# Designing a nanobody against a T cell receptor variable domain

Our target is human T cell receptor alpha variable 36/delta variable 7.

Here is its sequence: EDKVVQSPLSLVVHEGDTVTLNCSYEVTNFRSLLWYKQEKKAPTFLFMLTSSGIEKKSGRLSSILDKKELFSILNITATQTGDSAIYLCAVE

And here is our starting nanobody, numbered sequentially rather than by an antibody scheme: EVQLVESGGGLVQPGGSLTLSCAASGFTVSNKFMAWYRQAPGKKRELVAGIASDGGTHYMDSVKGRFTISRDNAKNSVYLQMNSLRAEDTAVYYCAALRSRRGRLIEYWGQGTLVTVSS

Computed backbone of the complex, before any changes:
């Protein structure tokens, strides 16, 4: 059975903090892991990761995938109030 | 039993260098995601550097170019070389191993080693 688990489920931080969000998975036929940011109804795409060890970065956000240990980290540096959102992890 | 033991912390002047070591037992560091985190007073623990199972590295922006994570499989150890240290690098540094089992993240943590950057 395919599983995708995110942690922490919720987190309160001060502006300027660095936040690390984790996504672990166990799926058959892994193709990609995707991160989204949801502030309102529709999630906004952030990253698609397909290869281990390669850091993806967009502004203050970055992410890395480990395909052998089956997880991804989303890192947000210098957090701002606009970073308040639901961050979603999906695996294809 | 998995254990991670950090060492190498201490008092250092701004601009100085330290090498932190993390000796692992109960598992091998090869082919694992290993990381260094730090926690400064009044702040949440934050990821400083990570080394993925295939050797790829990741650094927080404020340490990129100054810190280097590395792995020595023969000594079953992970290192953090810290150069050009600044007062804001003062924190307790933790070695961690992260893995997913049955879709759940499992975290192993060391006890921490204190780094103080002060004149």
């Amino acid at each position: 059975e395919d599983k995708v688990v995110q942690s922490p489920l919720s987190l309160v931080v001060h502006e300027g903090d660095t936040v690390t969000l984790n996504c672990s998975y166990e799926v058959t036929n892994f193709r990609s892991l995707l991160w989204y940011k949801q502030e309102k109804k529709a999630p906004t795409f952030l990253f698609m990761l397909t290869s281990s060890g390669i850091e993806k970065k967009s502004g203050r956000l970055s992410s890395i995938l480990d395909k052998k240990e089956l997880f991804s980290i989303l890192n947000i540096t210098a957090t701002q109030t606009g970073d308040s959102a639901i961050y979603l992890c999906a695996v294809e | 039993e998995v254990q991670l033991v950090e060492s190498g912390g201490g008092l250092v002047q701004p601009g100085g260098s330290l090498t932190l070591s993390c000796a692992a037992s109960g598992f091998t560091v090869s082919n694992k995601f290993m990381a260094w985190y730090r926690q400064a007073p009044g702040k949440k623990r934050e990821l400083v550097a990570g080394i993925a199972s295939d050797g790829g590295t990741h650094y927080m922006d404020s340490v990129k170019g100054r810190f280097t994570i590395s792995r020595d499989n023969a000594k079953n150890s992970v290192y953090l070389q810290m150069n050009s240290l600044r007062a804001e690098d003062t924190a307790v540094y933790y070695c961690a191993a992260l893995r997913s089992r049955r879709g759940r993240l499992i975290e192993y943590w060391g006890q921490g080693t204190l780094v103080t950057v002060s004149s």

Every structure and binding outcome we discuss is a computational prediction, and none has been measured.

## 1. p.His58Phe

Let's begin in the binder's CDR2, where His58 lies against target Glu55 and Ile64 and hydrogen-bonds to the glutamate. Changing it to phenylalanine is computed to be favorable, so this variant becomes our template, the best design so far, on which the next mutation is made.

Phe58 keeps both neighbors without the hydrogen bond, which suggests that a nonpolar ring beside Ile64 is worth more than that bond.

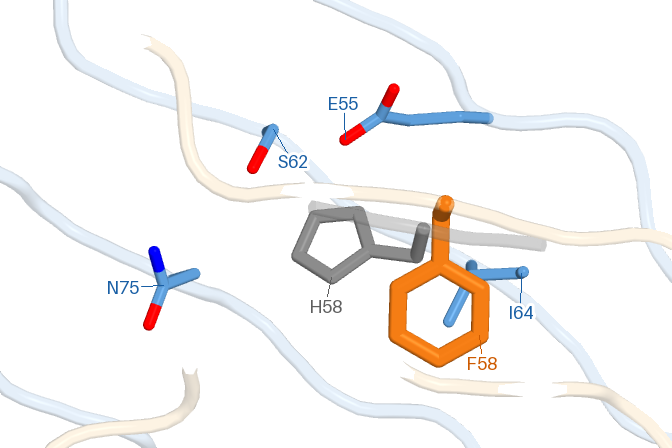
Here is p.His58Phe, with the old side chain gray, the new one orange, and target Glu55, Ser62, Ile64 and Asn75 blue. Dashes in these pictures mark polar contacts in a single prediction; some don't hold up in repeat predictions, and the text doesn't count them.

## 2. p.Leu98Arg

In CDR3, binder Leu98 rests on target Phe71. Arginine here is computed to be unfavorable, and we keep leucine.

Arg98 still touches Phe71 and adds a hydrogen bond to target Asn22. That bond probably cannot repay the cost of drawing a charged group partly out of water.

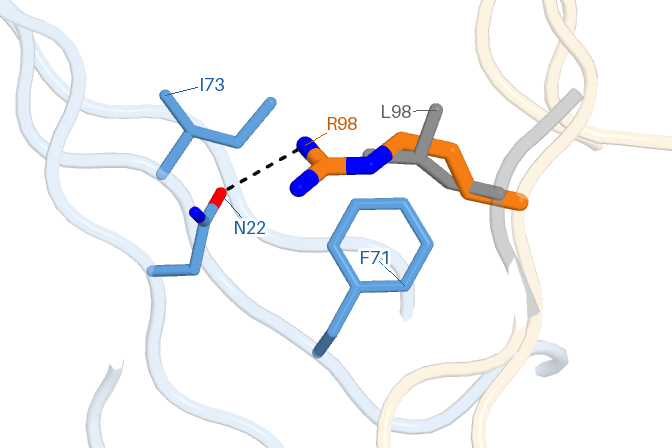
We see p.Leu98Arg with target Asn22, Phe71 and Ile73.

## 3. p.Phe58Leu

What if binder Phe58, lying against target Glu55 and Ile64, becomes leucine? The computed effect is neutral, so the template keeps phenylalanine.

Leu58 holds on to Ile64 and trades Glu55 for target Ser63. Apparently this position needs nonpolar surface more than it needs an aromatic ring.

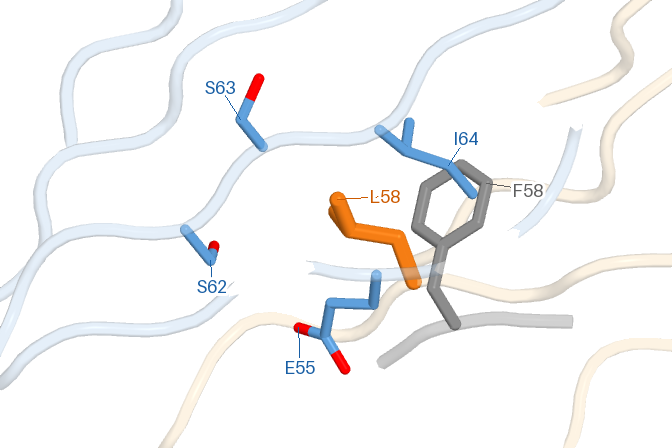
This is p.Phe58Leu beside target Glu55, Ser62, Ser63 and Ile64.

## 4. p.Asp54Ala

Also in CDR2, binder Asp54 sits against target Ser52. Trimming it to alanine is computed to be unfavorable, and aspartate stays.

Ala54 only grazes Ser52. The lost contact may be the cost, though we cannot separate size from charge here.

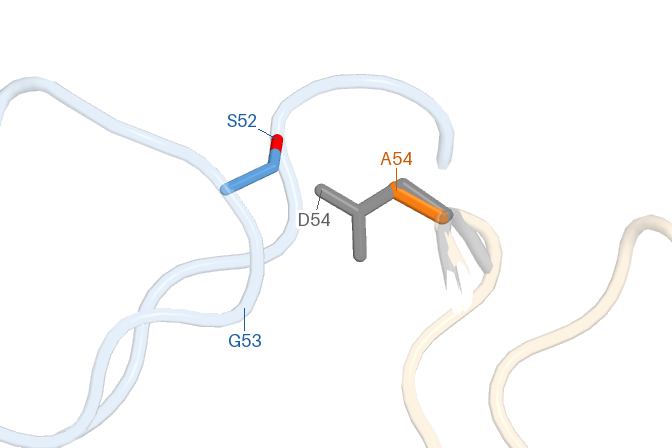
Target Ser52 and Gly53 accompany p.Asp54Ala.

## 5. p.Leu105Asn

Binder Leu105, in CDR3, covers target Asn22 and Phe71 while its backbone hydrogen-bonds to target Ser24. Asparagine, similar in size but polar, is computed to be unfavorable, and we set it aside.

Asn105 hydrogen-bonds to target Ser7 and Ser24 but leaves Asn22 and Phe71. Polar bonds seem a poor exchange for leucine's packing.

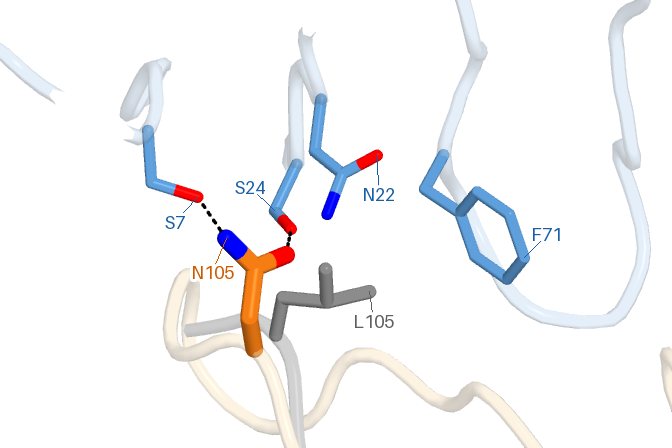
Here p.Leu105Asn appears with target Ser7, Asn22, Ser24 and Phe71.

## 6. p.Leu98Phe

Back at binder Leu98, on target Phe71, we try phenylalanine. This comes out neutral in the computation, leaving the template unchanged.

The ring reaches target Ile73 as well as Phe71. Elsewhere, however, binder Lys44 loses target Leu11, and binder Glu46 loses its hydrogen bond to target Thr18, so gains and losses may cancel.

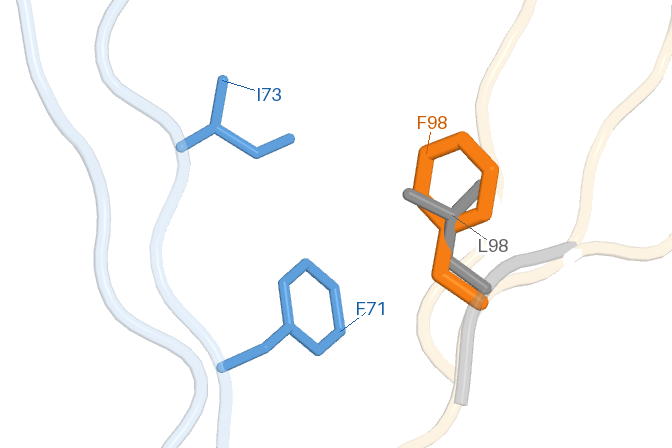
This view shows p.Leu98Phe with target Phe71 and Ile73.

## 7. p.Phe58Tyr

Now we add a hydroxyl to binder Phe58, the ring touching target Glu55 and Ile64. The mutation is computed to be unfavorable, so phenylalanine remains.

Tyr58 keeps Glu55 and hydrogen-bonds to target Ser62 and Asn75, but gives up Ile64. Since phenylalanine and leucine both offer that isoleucine a nonpolar partner, its loss is the likely problem.

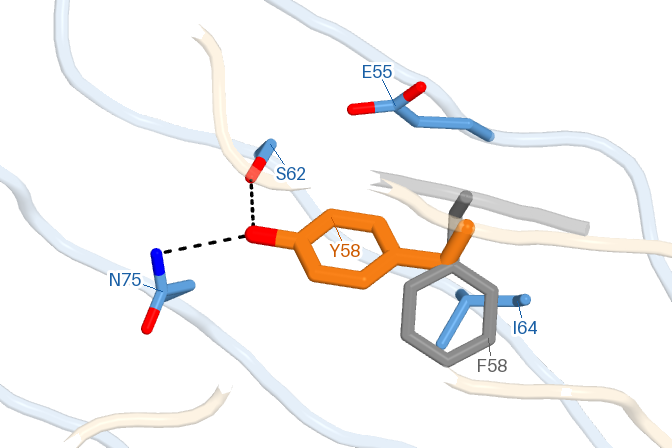
We see p.Phe58Tyr among target Glu55, Ser62, Ile64 and Asn75.

## 8. p.Arg101Met

Binder Arg101, in CDR3, forms a salt bridge with target Glu69. Removing its charge with methionine is computed to be neutral, and the template retains arginine.

Met101 finds no lasting partner on the target. The bridge therefore seems to contribute little, as is common where water competes for the charges.

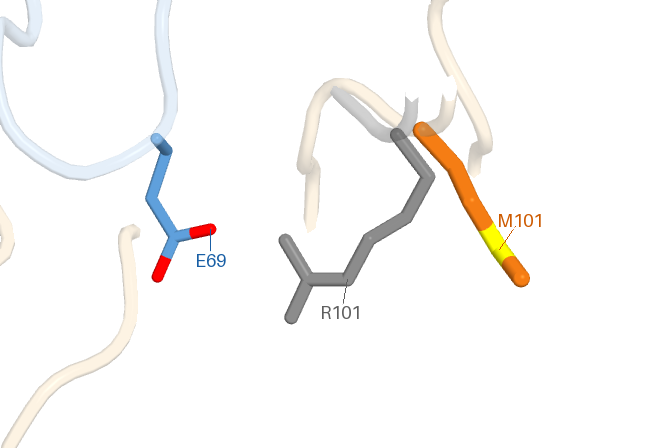
Target Glu69 is drawn with p.Arg101Met.

## 9. p.Leu105Thr

We return to binder Leu105, over target Asn22 and Phe71, and try the shorter, branched threonine. The computed result is unfavorable, so leucine stays.

Thr105 bonds to target Ser24 through both backbone and side chain, yet no longer reaches Asn22 or Phe71. As with asparagine, the missing packing probably explains it.

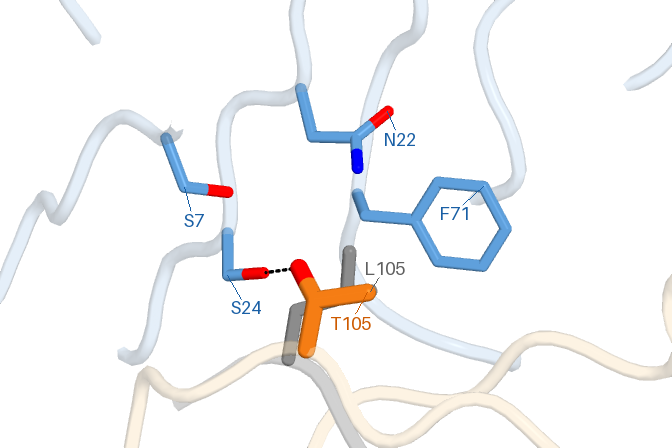
This is p.Leu105Thr with target Ser7, Asn22, Ser24 and Phe71.

## 10. p.Asn31Gly

Over in CDR1, binder Asn31 makes a backbone hydrogen bond to target Lys68. Glycine is computed to be slightly favorable, and it enters the template.

Gly31 merely brushes target Lys68 and Glu69, so the contacts don't explain this small gain.

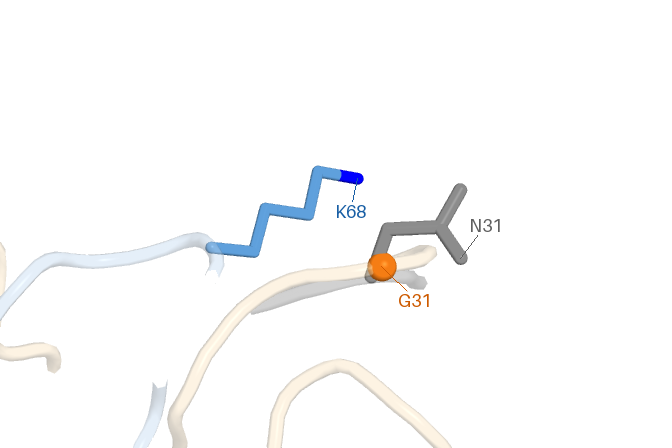
Here is p.Asn31Gly beside target Lys68.

## 11. p.Leu98Arg

With Gly31 in the binder, we again put arginine in place of Leu98, the neighbor of target Phe71. Once more it is computed to be unfavorable, and we drop it.

Arg98 touches Phe71 and bonds to target Asn22 as before, and now binder Leu105 also loses Phe71. Both attempts suggest that this patch prefers a nonpolar side chain.

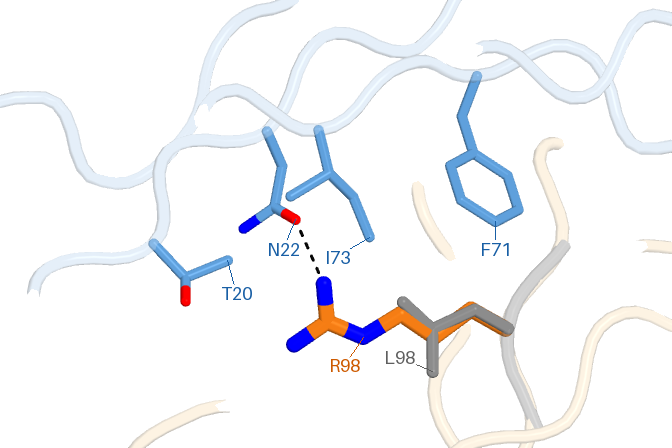
This view shows p.Leu98Arg with target Thr20, Asn22, Phe71 and Ile73.

## 12. p.Arg102Tyr

Binder Arg102, in CDR3, makes a backbone hydrogen bond to target Glu26. A tyrosine here is computed to be unfavorable and is not carried forward.

Tyr102 leans on target Lys3 and Glu26 and hydrogen-bonds to the lysine. But distant contacts go, including binder Lys44 with target Val13 and the bond from binder Glu46 to target Thr18. Perhaps accommodating the ring shifts the whole nanobody.

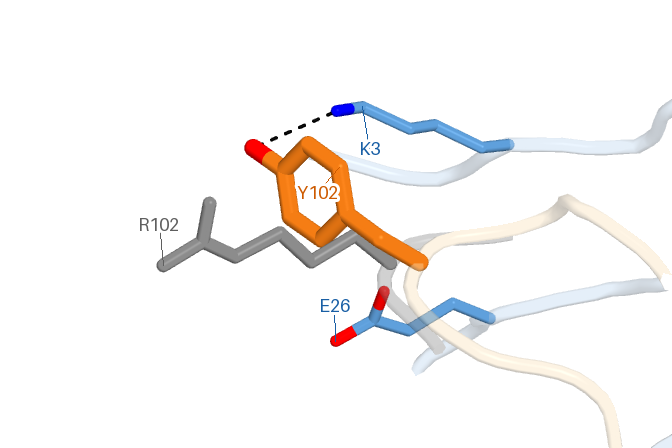
Target Lys3 and Glu26 accompany p.Arg102Tyr.

## 13. p.Ser100Gly

In the same loop, binder Ser100 touches target Leu70, hydrogen-bonds to the backbone of target Tyr25, and pairs backbone to backbone with target Glu69. Removing its side chain is computed to be favorable, giving us a new template.

Gly100 keeps only the backbone bond to Glu69, so the contacts offer no explanation. Possibly glycine lets the loop turn with less strain.

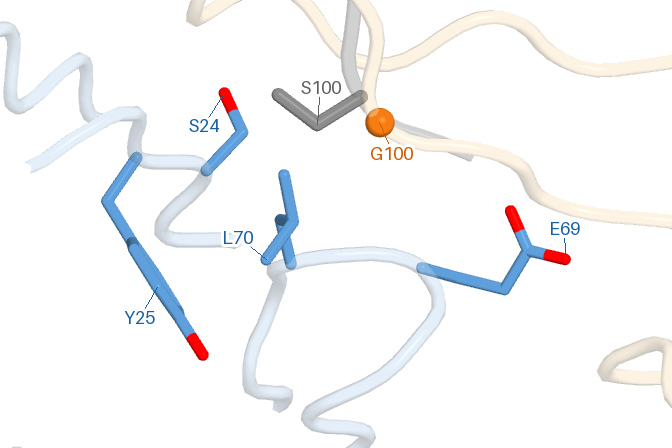
We see p.Ser100Gly with target Ser24, Tyr25, Glu69 and Leu70.

## 14. p.Ala52Leu

In CDR2, binder Ala52 makes only glancing contact with target Gly53 and Asp66. Leucine is computed to be strongly favorable, and the template takes it.

Leu52 settles against target Ser52, Gly53 and Asp66, plausibly filling space that alanine leaves empty. Other contacts rearrange and may contribute: binder Phe58 exchanges target Glu55 for Ile54, binder Asp61 moves its salt bridge from target Lys57 to Lys56, and binder Asp54 leaves target Ser52.

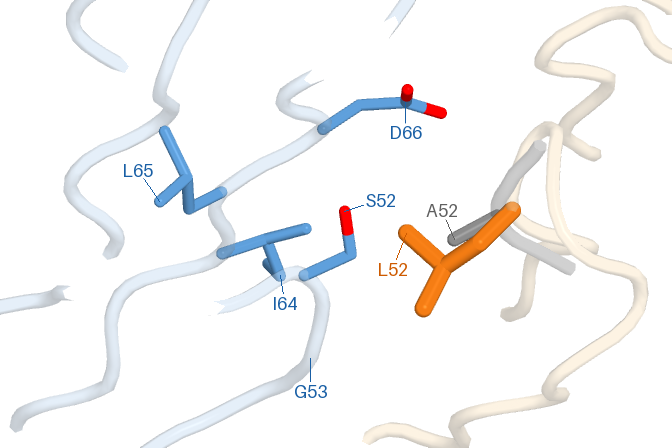
Here is p.Ala52Leu with target Ser52, Gly53, Ile64, Leu65 and Asp66.

## What this target wants from a binder

Our best design carries p.Asn31Gly/p.Ala52Leu/p.His58Phe/p.Ser100Gly. It is computed to be far more favorable than the starting nanobody, and its interface is predicted with confidence.

Here is its sequence: EVQLVESGGGLVQPGGSLTLSCAASGFTVSGKFMAWYRQAPGKKRELVAGILSDGGTFYMDSVKGRFTISRDNAKNSVYLQMNSLRAEDTAVYYCAALRGRRGRLIEYWGQGTLVTVSS

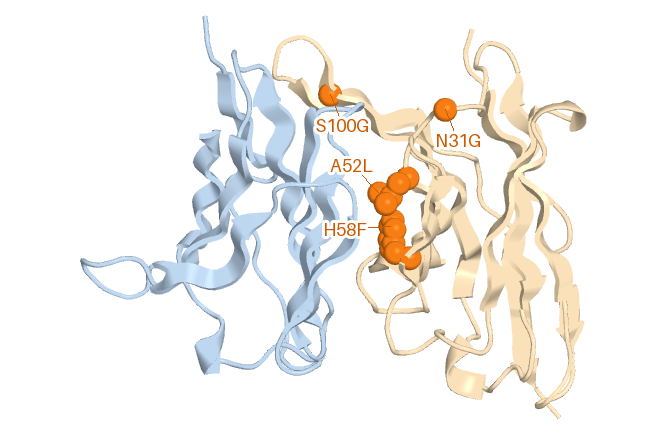
The whole final complex shows the target in pale blue, the binder in pale orange, and side chains that differ from the start as orange spheres.

So what should you take away? The predictions favor nonpolar side chains against the target's strands. That means leucine at binder position 52, against target Gly53 and Asp66, and phenylalanine or leucine at 58, against target Ile64. Around target Phe71, they favor leucine or phenylalanine at binder position 98 and leucine at 105.

In the binder's loops, they favor glycine at 100 and, slightly, at 31, while the charge at 101 appears dispensable. The modelled interface also rests on positions we never vary: binder Phe33 on target Asp66 and Phe71, binder Leu47 on target Ile73, and hydrogen bonds from binder Ser53 and Glu46 to target Asp66 and Thr18, respectively.

Finally, the predictions argue against arginine at binder position 98, tyrosine at 58 or 102, asparagine or threonine at 105, and alanine at 54, at least alongside Ala52. Apart from that alanine, each of these makes a new hydrogen bond and still fares worse. On this surface, predicted binding favors keeping nonpolar packing over trading it for a polar contact.